# Nanobody variants against a RadC-like JAB domain protein

An asparagine on a target helix meets two nanobody loops at once, CDR1 and CDR2. The target is a RadC-like JAB domain-containing protein from Sphingobacterium, and the site also includes a hydrophobic stretch of loop and several acidic side chains. All structures and binding effects described here are computed, and none has been measured.

Target sequence: MKNVANNLAQNKKQMAFANELALTYKKTEILADHQYHCINSSKKVAGLLRNIWDLDDLEIRESFYLLCFSSQLNLLGFQIVAKGGLDAVVVDLRILFSTALLCKSCSIVVAHNHPSGTLKPSGADRELTTKICEAGNLFDIRLNDHIILTADSYFSFRDEGLL

Starting nanobody: EVQLVESGGGLVQPGGSLTLSCAASGFTSRFNAMAWYRQAPGKKRELVAGIYADGNTEYMDSVKGRFTISRDNAKNSVYLQMNSLRAEDTAVYYCAAISYRRGNQEEYWGQGTLVTVSS

Backbone model:
Amino acid sequence: MKNVANNLAQNKKQMAFANELALTYKKTEILADHQYHCINSSKKVAGLLRNIWDLDDLEIRESFYLLCFSSQLNLLGFQIVAKGGLDAVVVDLRILFSTALLCKSCSIVVAHNHPSGTLKPSGADRELTTKICEAGNLFDIRLNDHIILTADSYFSFRDEGLL
Amino acid sequence: EVQLVESGGGLVQPGGSLTLSCAASGFTSRFNAMAWYRQAPGKKRELVAGIYADGNTEYMDSVKGRFTISRDNAKNSVYLQMNSLRAEDTAVYYCAAISYRRGNQEEYWGQGTLVTVSS
């Protein structure tokens, strides 16, 4: 499943008593019926991320992605949470967890890219990861990993013992 | 403007082979996925094979072991090697691609190339 935020729209020429909020999936005709199942390793997560990432931006701008998973580690959907400039993104945890909760996530993965190719998390990356993990625990949503994606490789917080 | 152009279709005998090619123009990045679809007369368009940016491939059951999808990232091209062709493989074959570009999910389709398997 794809970016859902852009599909909120009122029906043309309708009068509404109150605003109704809805969440929906943006589907694609190409490969639309295929889903990622049993995404149980950092290698599989990184492959999935390459398949959905804006590849034009991977070496240019930082972006921050959320992946939402079922209890069987099947992908429920993903969201681009933030797009930043050349050296930073600002992540709003309210946006992140609103999506995760509405998708009924059992667990999540978060990811961002380092356009420079550096495979080391910054102090800010580690602080954000801790906050997401702590907030997720309050909702019983496990943070399974934080992936840093580069053009040719990836870094996994879980694999490196930082989660 | 991005355009996908297929080539390599034609008439072939049962048991024969063909290689379909699809080249993209007007696109300077990599596609997140590329695929071959086919549509026989009176039938709905169906996925034949797909290849993802991570290198994984998938095939419809009836072509597994006979068809091989591959891509050349430097040329932004995708290929379908079709072996052991059968009459049921007769169809117009379409190249398709998807990218997440400039914050949008974009889908591209070619015009199709005819493959006829007949004695």

Numbering is sequential along each chain and follows no antibody scheme. The asparagine is target Asn51, contacted by binder Asn32, Tyr52, Ala53 and Asp54. Target Glu29, Ile30 and Leu31 lie against the nanobody's framework and CDR3. Each mutant is built on and compared with the template, the best design so far.

## 1. R102S and Q105A

Together, R102S and Q105A in CDR3 are predicted to be helpful. Ser102 keeps the arginine's backbone hydrogen bond to target Asp54 and adds a hydrogen bond to target Lys83, which may prefer a neutral neighbour to a positive one. Ala105 gives up the glutamine's hydrogen bond to target Thr28 and only grazes it. Elsewhere, binder Ile98 leaves Thr28, and binder Arg30 settles against target Leu55. Neither replacement can be credited alone, and both enter the template.

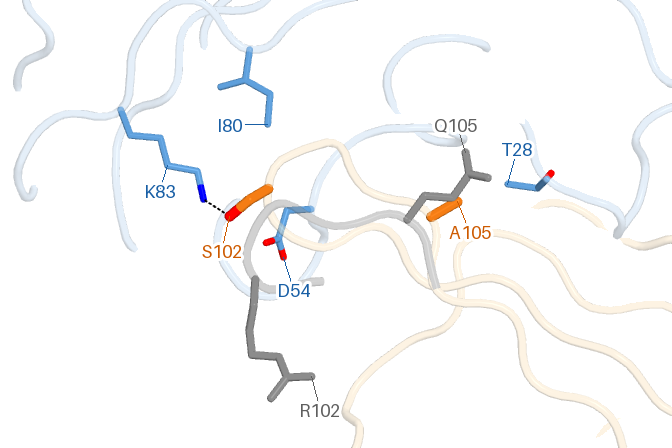
R102S and Q105A near target Thr28, Asp54, Ile80 and Lys83, with the old binder laid onto the new pose, old side chains gray, new ones orange and target residues blue. In every panel, a dashed line is a polar contact in that particular model; the text goes by what most predictions agree on, which may be fewer bonds.

## 2. Y52N

Y52N in CDR2 is predicted to be severely damaging. The template's Tyr52 rests against target Leu31, His34 and Asn51 and hydrogen-bonds to His34, whereas the mutant cannot be placed reliably. Asparagine is probably too short and polar to cover that surface.

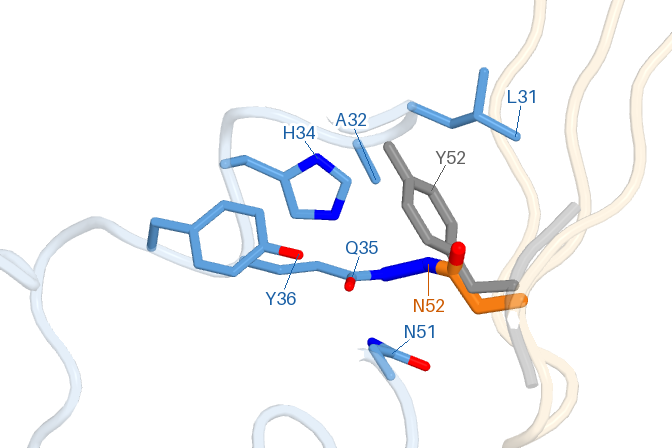
Y52N among target Leu31, His34, Tyr36 and Asn51.

## 3. N32A and A105Q

The mutant with N32A in CDR1 and A105Q in CDR3 is predicted to bind far worse, and its pose is uncertain. In the template, Asn32 hydrogen-bonds to the backbone of target Arg50, Asn51 and Trp53 while touching Asn51 and Leu55. A methyl side chain cannot supply those bonds. Since A105Q merely restores the starting residue, N32A is the likelier cause.

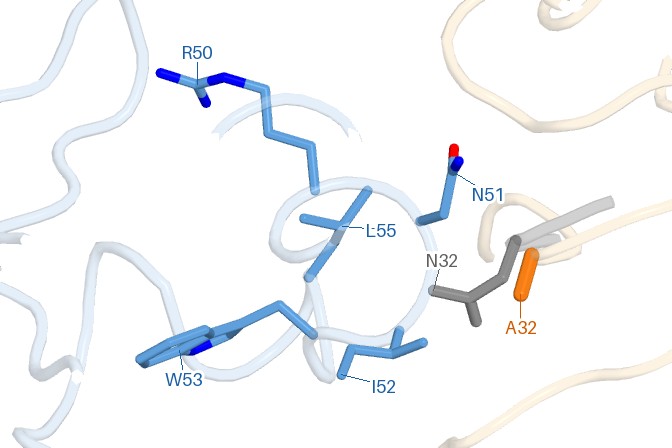
N32A beside target Arg50, Asn51, Trp53 and Leu55.

## 4. N32D and A96T

Combining N32D with A96T in CDR3 is expected to reduce affinity sharply. No dependable complex emerges. Aspartate resembles asparagine in shape, but its side chain cannot donate hydrogen bonds to backbone carbonyls. Threonine may also crowd target Ile30, which binder Ala96 touches, so either replacement could contribute.

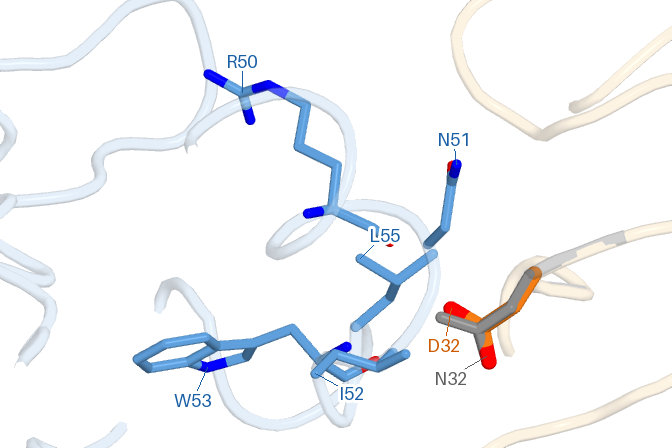
N32D laid onto the earlier design's pose, near target Arg50, Asn51, Trp53 and Leu55.

## 5. S29D and Y52N

S29D in CDR1, paired with Y52N, is predicted to be very harmful, and the binding mode is unresolved. Binder Ser29 hydrogen-bonds to target Asp56, which an aspartate might repel. However, Y52N alone already carries a large predicted penalty, so the effect of S29D is unknown.

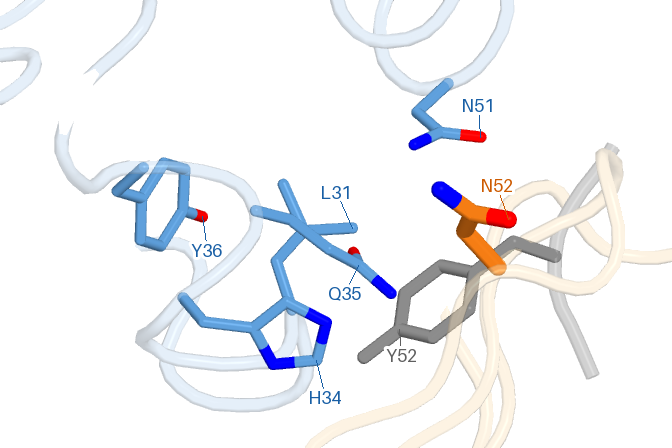
Y52N with target Leu31, His34, Gln35, Tyr36 and Asn51.

## 6. N32A and A105R

With N32A and A105R, the nanobody is predicted to bind much worse and has no trustworthy pose. Binder Ala105 has little contact with target Thr28 to lose. The outcome is similar with glutamine or arginine there, which again suggests that the missing Asn32 amide is responsible.

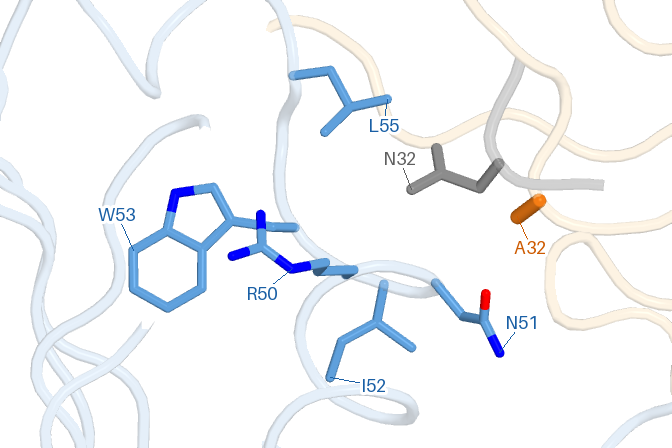
N32A and target residues Arg50 through Trp53, plus Leu55.

## 7. S29Y and Y52S

The pair S29Y and Y52S is predicted to be highly damaging. One replacement removes the serine that bonds to target Asp56, and the other removes the ring covering target Leu31, His34 and Asn51. Without a reliable model the cause stays open, though losing the ring fits the Y52N result.

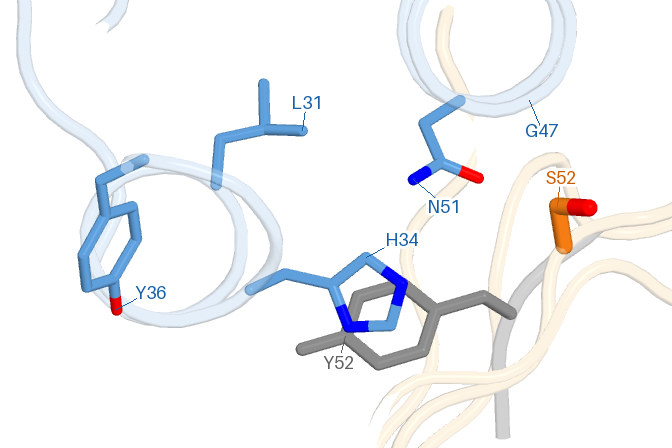
Y52S near target Leu31, His34, Gly47 and Asn51.

## 8. S29R and T57I

S29R, together with T57I in CDR2, is expected to enhance affinity. Arg29 turns the serine's hydrogen bond with target Asp56 into a salt bridge, while binder position 57 has no lasting target contact before or after. Charge pairing is the plausible explanation, although it is not tested separately. Both replacements are carried forward.

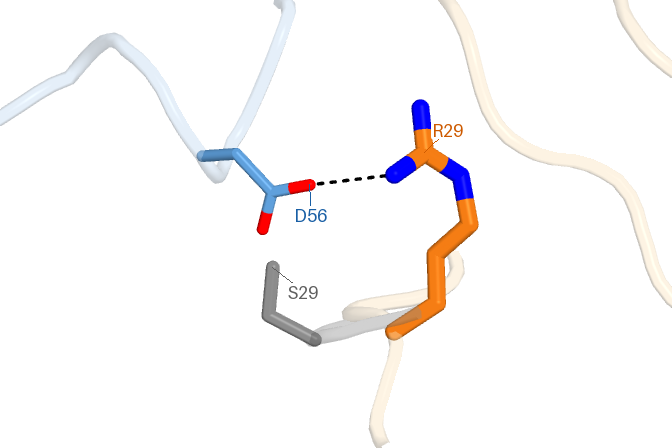
S29R beside target Asp56.

## 9. G103K

G103K in CDR3 is predicted to be strongly harmful. Gly103 only brushes target Phe78 and Ile80, and lysine finds no stable partner, so the contacts do not explain the loss. The loop may need glycine's small size or backbone freedom.

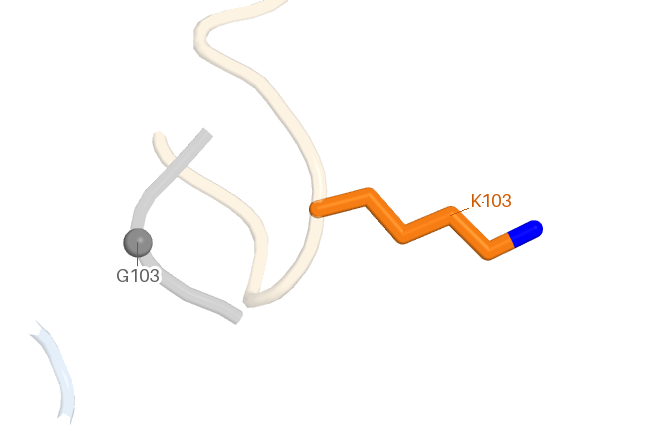
G103K with the old binder laid onto the new pose and no target residue close enough to draw.

## 10. Y100Q

Y100Q in CDR3 is predicted to be tolerated, with essentially no change. Tyr100 lies against target Asn51, Ile52 and Phe78, whereas glutamine retains only Ile52. The ring's wider reach apparently adds little, but with nothing gained, the template keeps tyrosine.

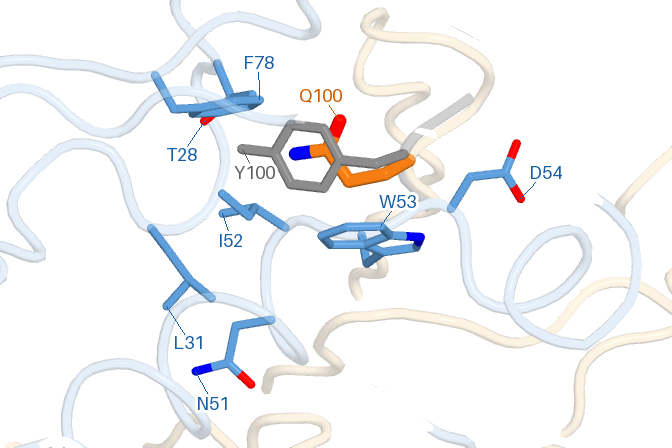
Y100Q among target residues including Asn51, Ile52 and Phe78.

## 11. N32R

A large drop in affinity is expected from N32R, and the mutant finds no convincing pose. Arginine can donate hydrogen bonds, but it is probably too long to sit where Asn32 meets the backbone of target Arg50, Asn51 and Trp53.

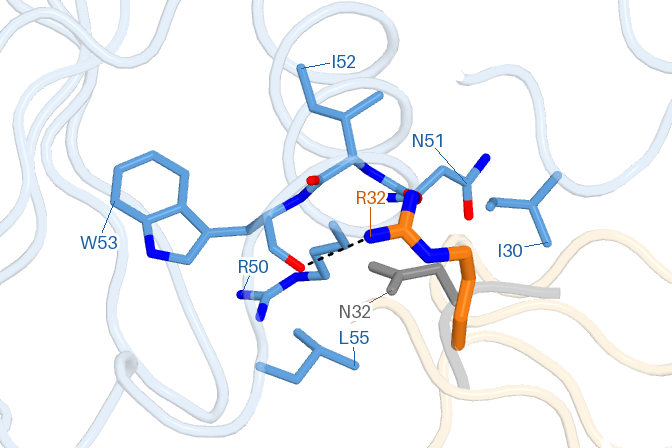
N32R near target Ile30, Arg50, Asn51, Trp53 and Leu55.

## 12. N32L

The N32L mutant is predicted to bind far worse, and its placement is doubtful. Leucine is close to asparagine in size and might still touch target Leu55, but its side chain forms no hydrogen bonds. The position appears to need compact shape and a donor group together.

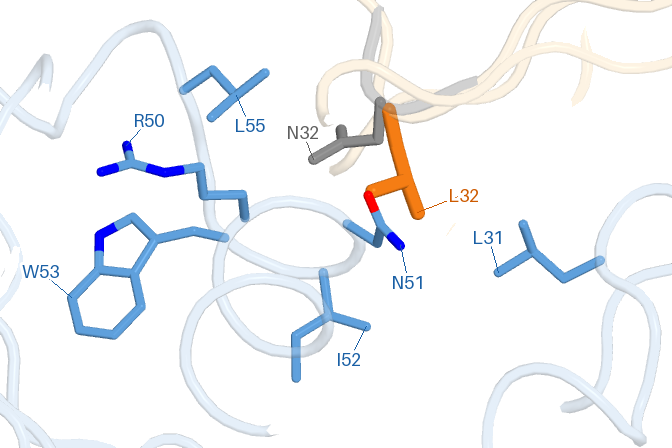
N32L laid onto the earlier design's pose, with target Leu31, Arg50, Asn51, Trp53 and Leu55.

## 13. E58V and A97E

E58V in CDR2 with A97E in CDR3 is predicted to be harmful. Val58 keeps the contact with target His34 and adds target Leu31, while Glu97 loses alanine's faint contact with target Ile30. The pose shifts, bringing binder Arg30 to target Ala151 and Asp152. Meanwhile, binder Arg29 loses its salt bridge to target Asp56, and binder Ala96 and Tyr100 leave target Ile30 and Asn51, respectively. These losses seem to outweigh the gains, though neither replacement can be singled out.

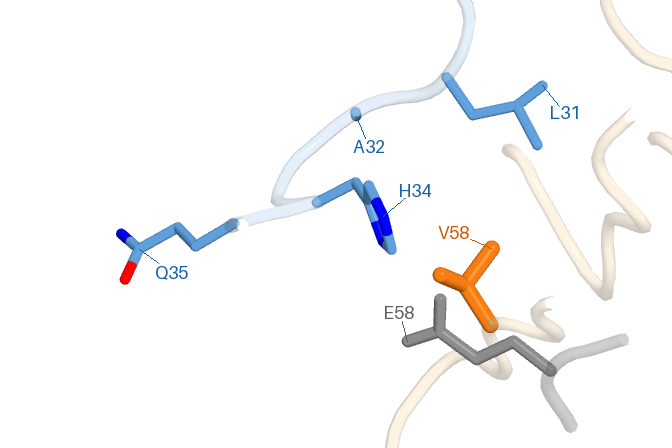
E58V beside target Leu31, Ala32, His34 and Gln35.

## 14. D54Y

D54Y in CDR2 is expected to reduce affinity. Binder Asp54 nestles against target Gly47 and Asn51, bonding to Asn51 through side chain and backbone. Tyrosine instead leans on target Arg50 and Leu55. Binder Ala53 also loses its hydrogen bond to Asn51, and binder Asn32 loses its bond to Arg50 and its packing against Asn51. The bulky ring appears to disrupt a shared polar network.

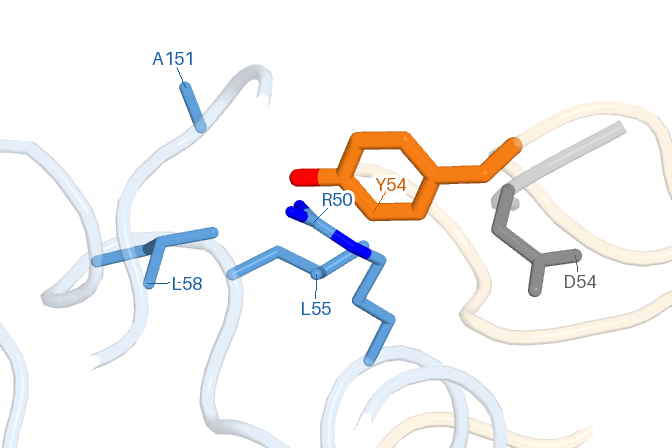
D54Y with the old binder laid onto the new pose, near target Arg50, Leu55, Leu58 and Ala151.

## 15. Y52F

Y52F is predicted to be highly advantageous. In the current template's model, Tyr52 touches target Leu31 and Gln35 and hydrogen-bonds to the backbone of target Ala32. Phenylalanine sits against target Leu31, His34 and Asn51, and binder Arg30 gains a backbone hydrogen bond to target Asp56. With no hydroxyl to accommodate, the ring may seat more comfortably on this partly hydrophobic patch. Phe52 joins the template.

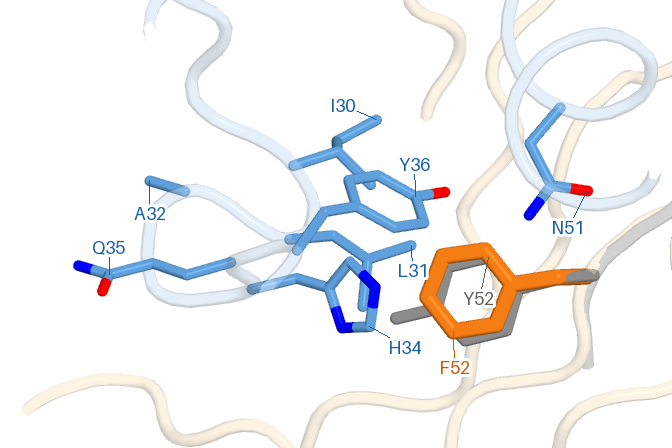
Y52F among target Leu31, Ala32, His34, Gln35 and Asn51.

## 16. A33Y and F52Y

Carrying A33Y in CDR1 and F52Y, this mutant is predicted to bind much worse. Ala33 scarcely reaches target Leu31, whereas Tyr33 presses on target Ile30. Tyr52 hydrogen-bonds to target His34 but loses Leu31, and binder Arg29 and Arg30 lose their salt bridges to target Asp54 and Asp56, respectively. Restoring the hydroxyl probably explains some of the loss, and bulk at position 33 may add to it.

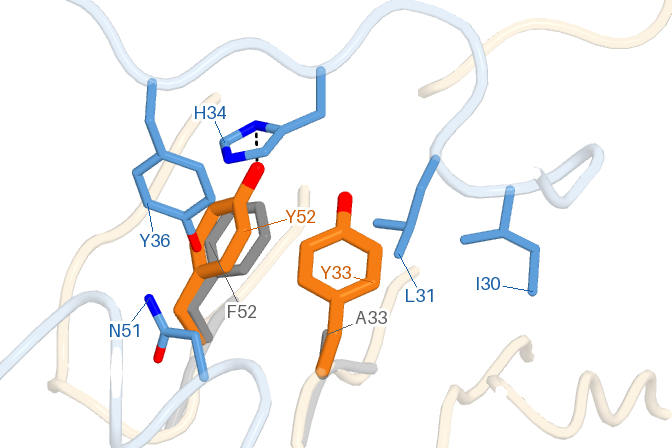
F52Y and A33Y near target Ile30, Leu31, His34, Tyr36 and Asn51.

## 17. A35Y and G103L

A35Y in CDR1 plus G103L is predicted to be very damaging. Both original residues hardly touch the target. Tyr35 now engages target Ile30, and Leu103 reaches a patch including target Ile52, Tyr65, Phe78 and Ile80. However, binder Tyr37 and Leu47 lose their hold on target Leu31, and binder Ala96 leaves Ile30. The added bulk seems to displace more valuable contacts than it creates.

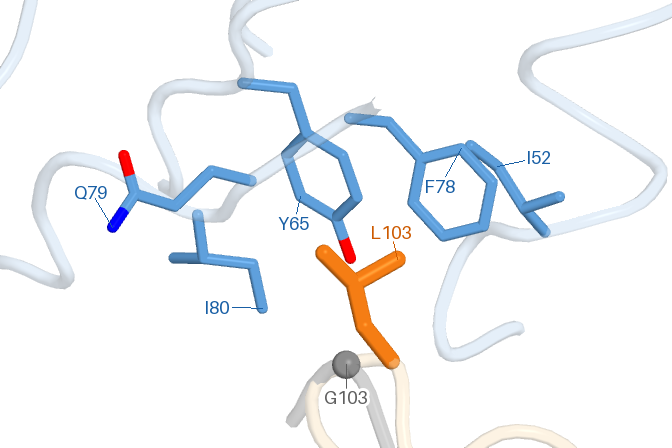
G103L with target Ile52, Tyr65, Phe78, Gln79 and Ile80.

## 18. F52M

F52M is predicted to be harmless, performing about as well as the template. Methionine keeps contact with target His34 and Asn51 but not Leu31, suggesting that a sizeable nonpolar side chain can serve without being aromatic. The template retains Phe52.

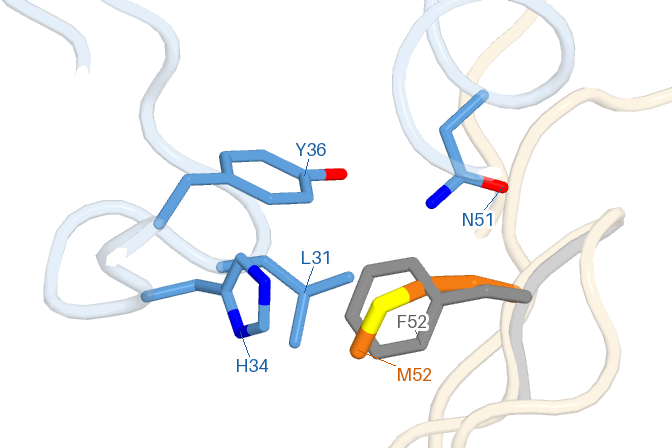
F52M beside target Leu31, His34, Tyr36 and Asn51.

## The resulting design

The best design is mutant 15, which carries S29R, Y52F, T57I, R102S and Q105A. It is predicted to bind far better than the starting nanobody, and its interface is modelled with confidence.

Final sequence: EVQLVESGGGLVQPGGSLTLSCAASGFTRRFNAMAWYRQAPGKKRELVAGIFADGNIEYMDSVKGRFTISRDNAKNSVYLQMNSLRAEDTAVYYCAAISYRSGNAEEYWGQGTLVTVSS

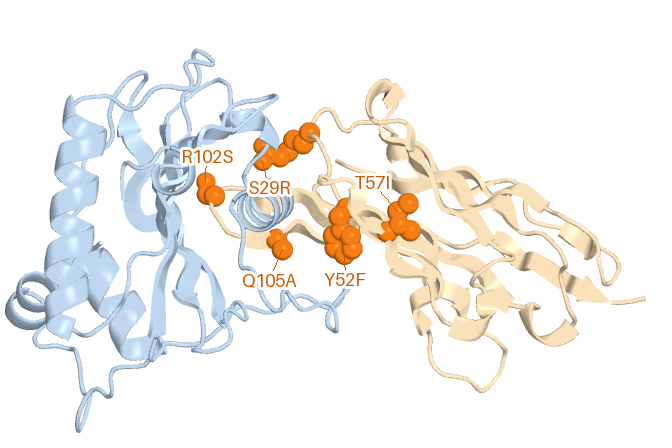
The whole final complex, with the target pale blue, the binder pale orange and side chains that differ from the start as orange spheres.

## What this target wants from a binder

The predictions favor a compact polar network around target Asn51. Binder Asn32 bonds to the target backbone, and every mutant lacking it fares far worse. Binder Ala53 and Asp54 complete the network. Beside it, position 52 does best with a sizeable nonpolar side chain: phenylalanine and methionine are comparable, tyrosine is much poorer, and small polar residues are poorer still.

The favored design also holds target Glu29, Ile30 and Leu31 with framework residues Tyr37, Arg45, Leu47 and Trp109, assisted by CDR3. Binder Arg29 and Arg30 complement the acidic patch of target Asp54 and Asp56, and binder Ser102 reaches target Lys83, although the evidence for Arg29 and Ser102 comes from paired replacements. Binder position 100 accepts either tyrosine or glutamine.

The predictions argue against a bulky ring at binder position 54 and against enlarging Gly103. Less certainly, they favor keeping binder Ala33 and Ala35 small. Extra contacts are not expected to help when they cost the existing ones around target Leu31 and Asn51.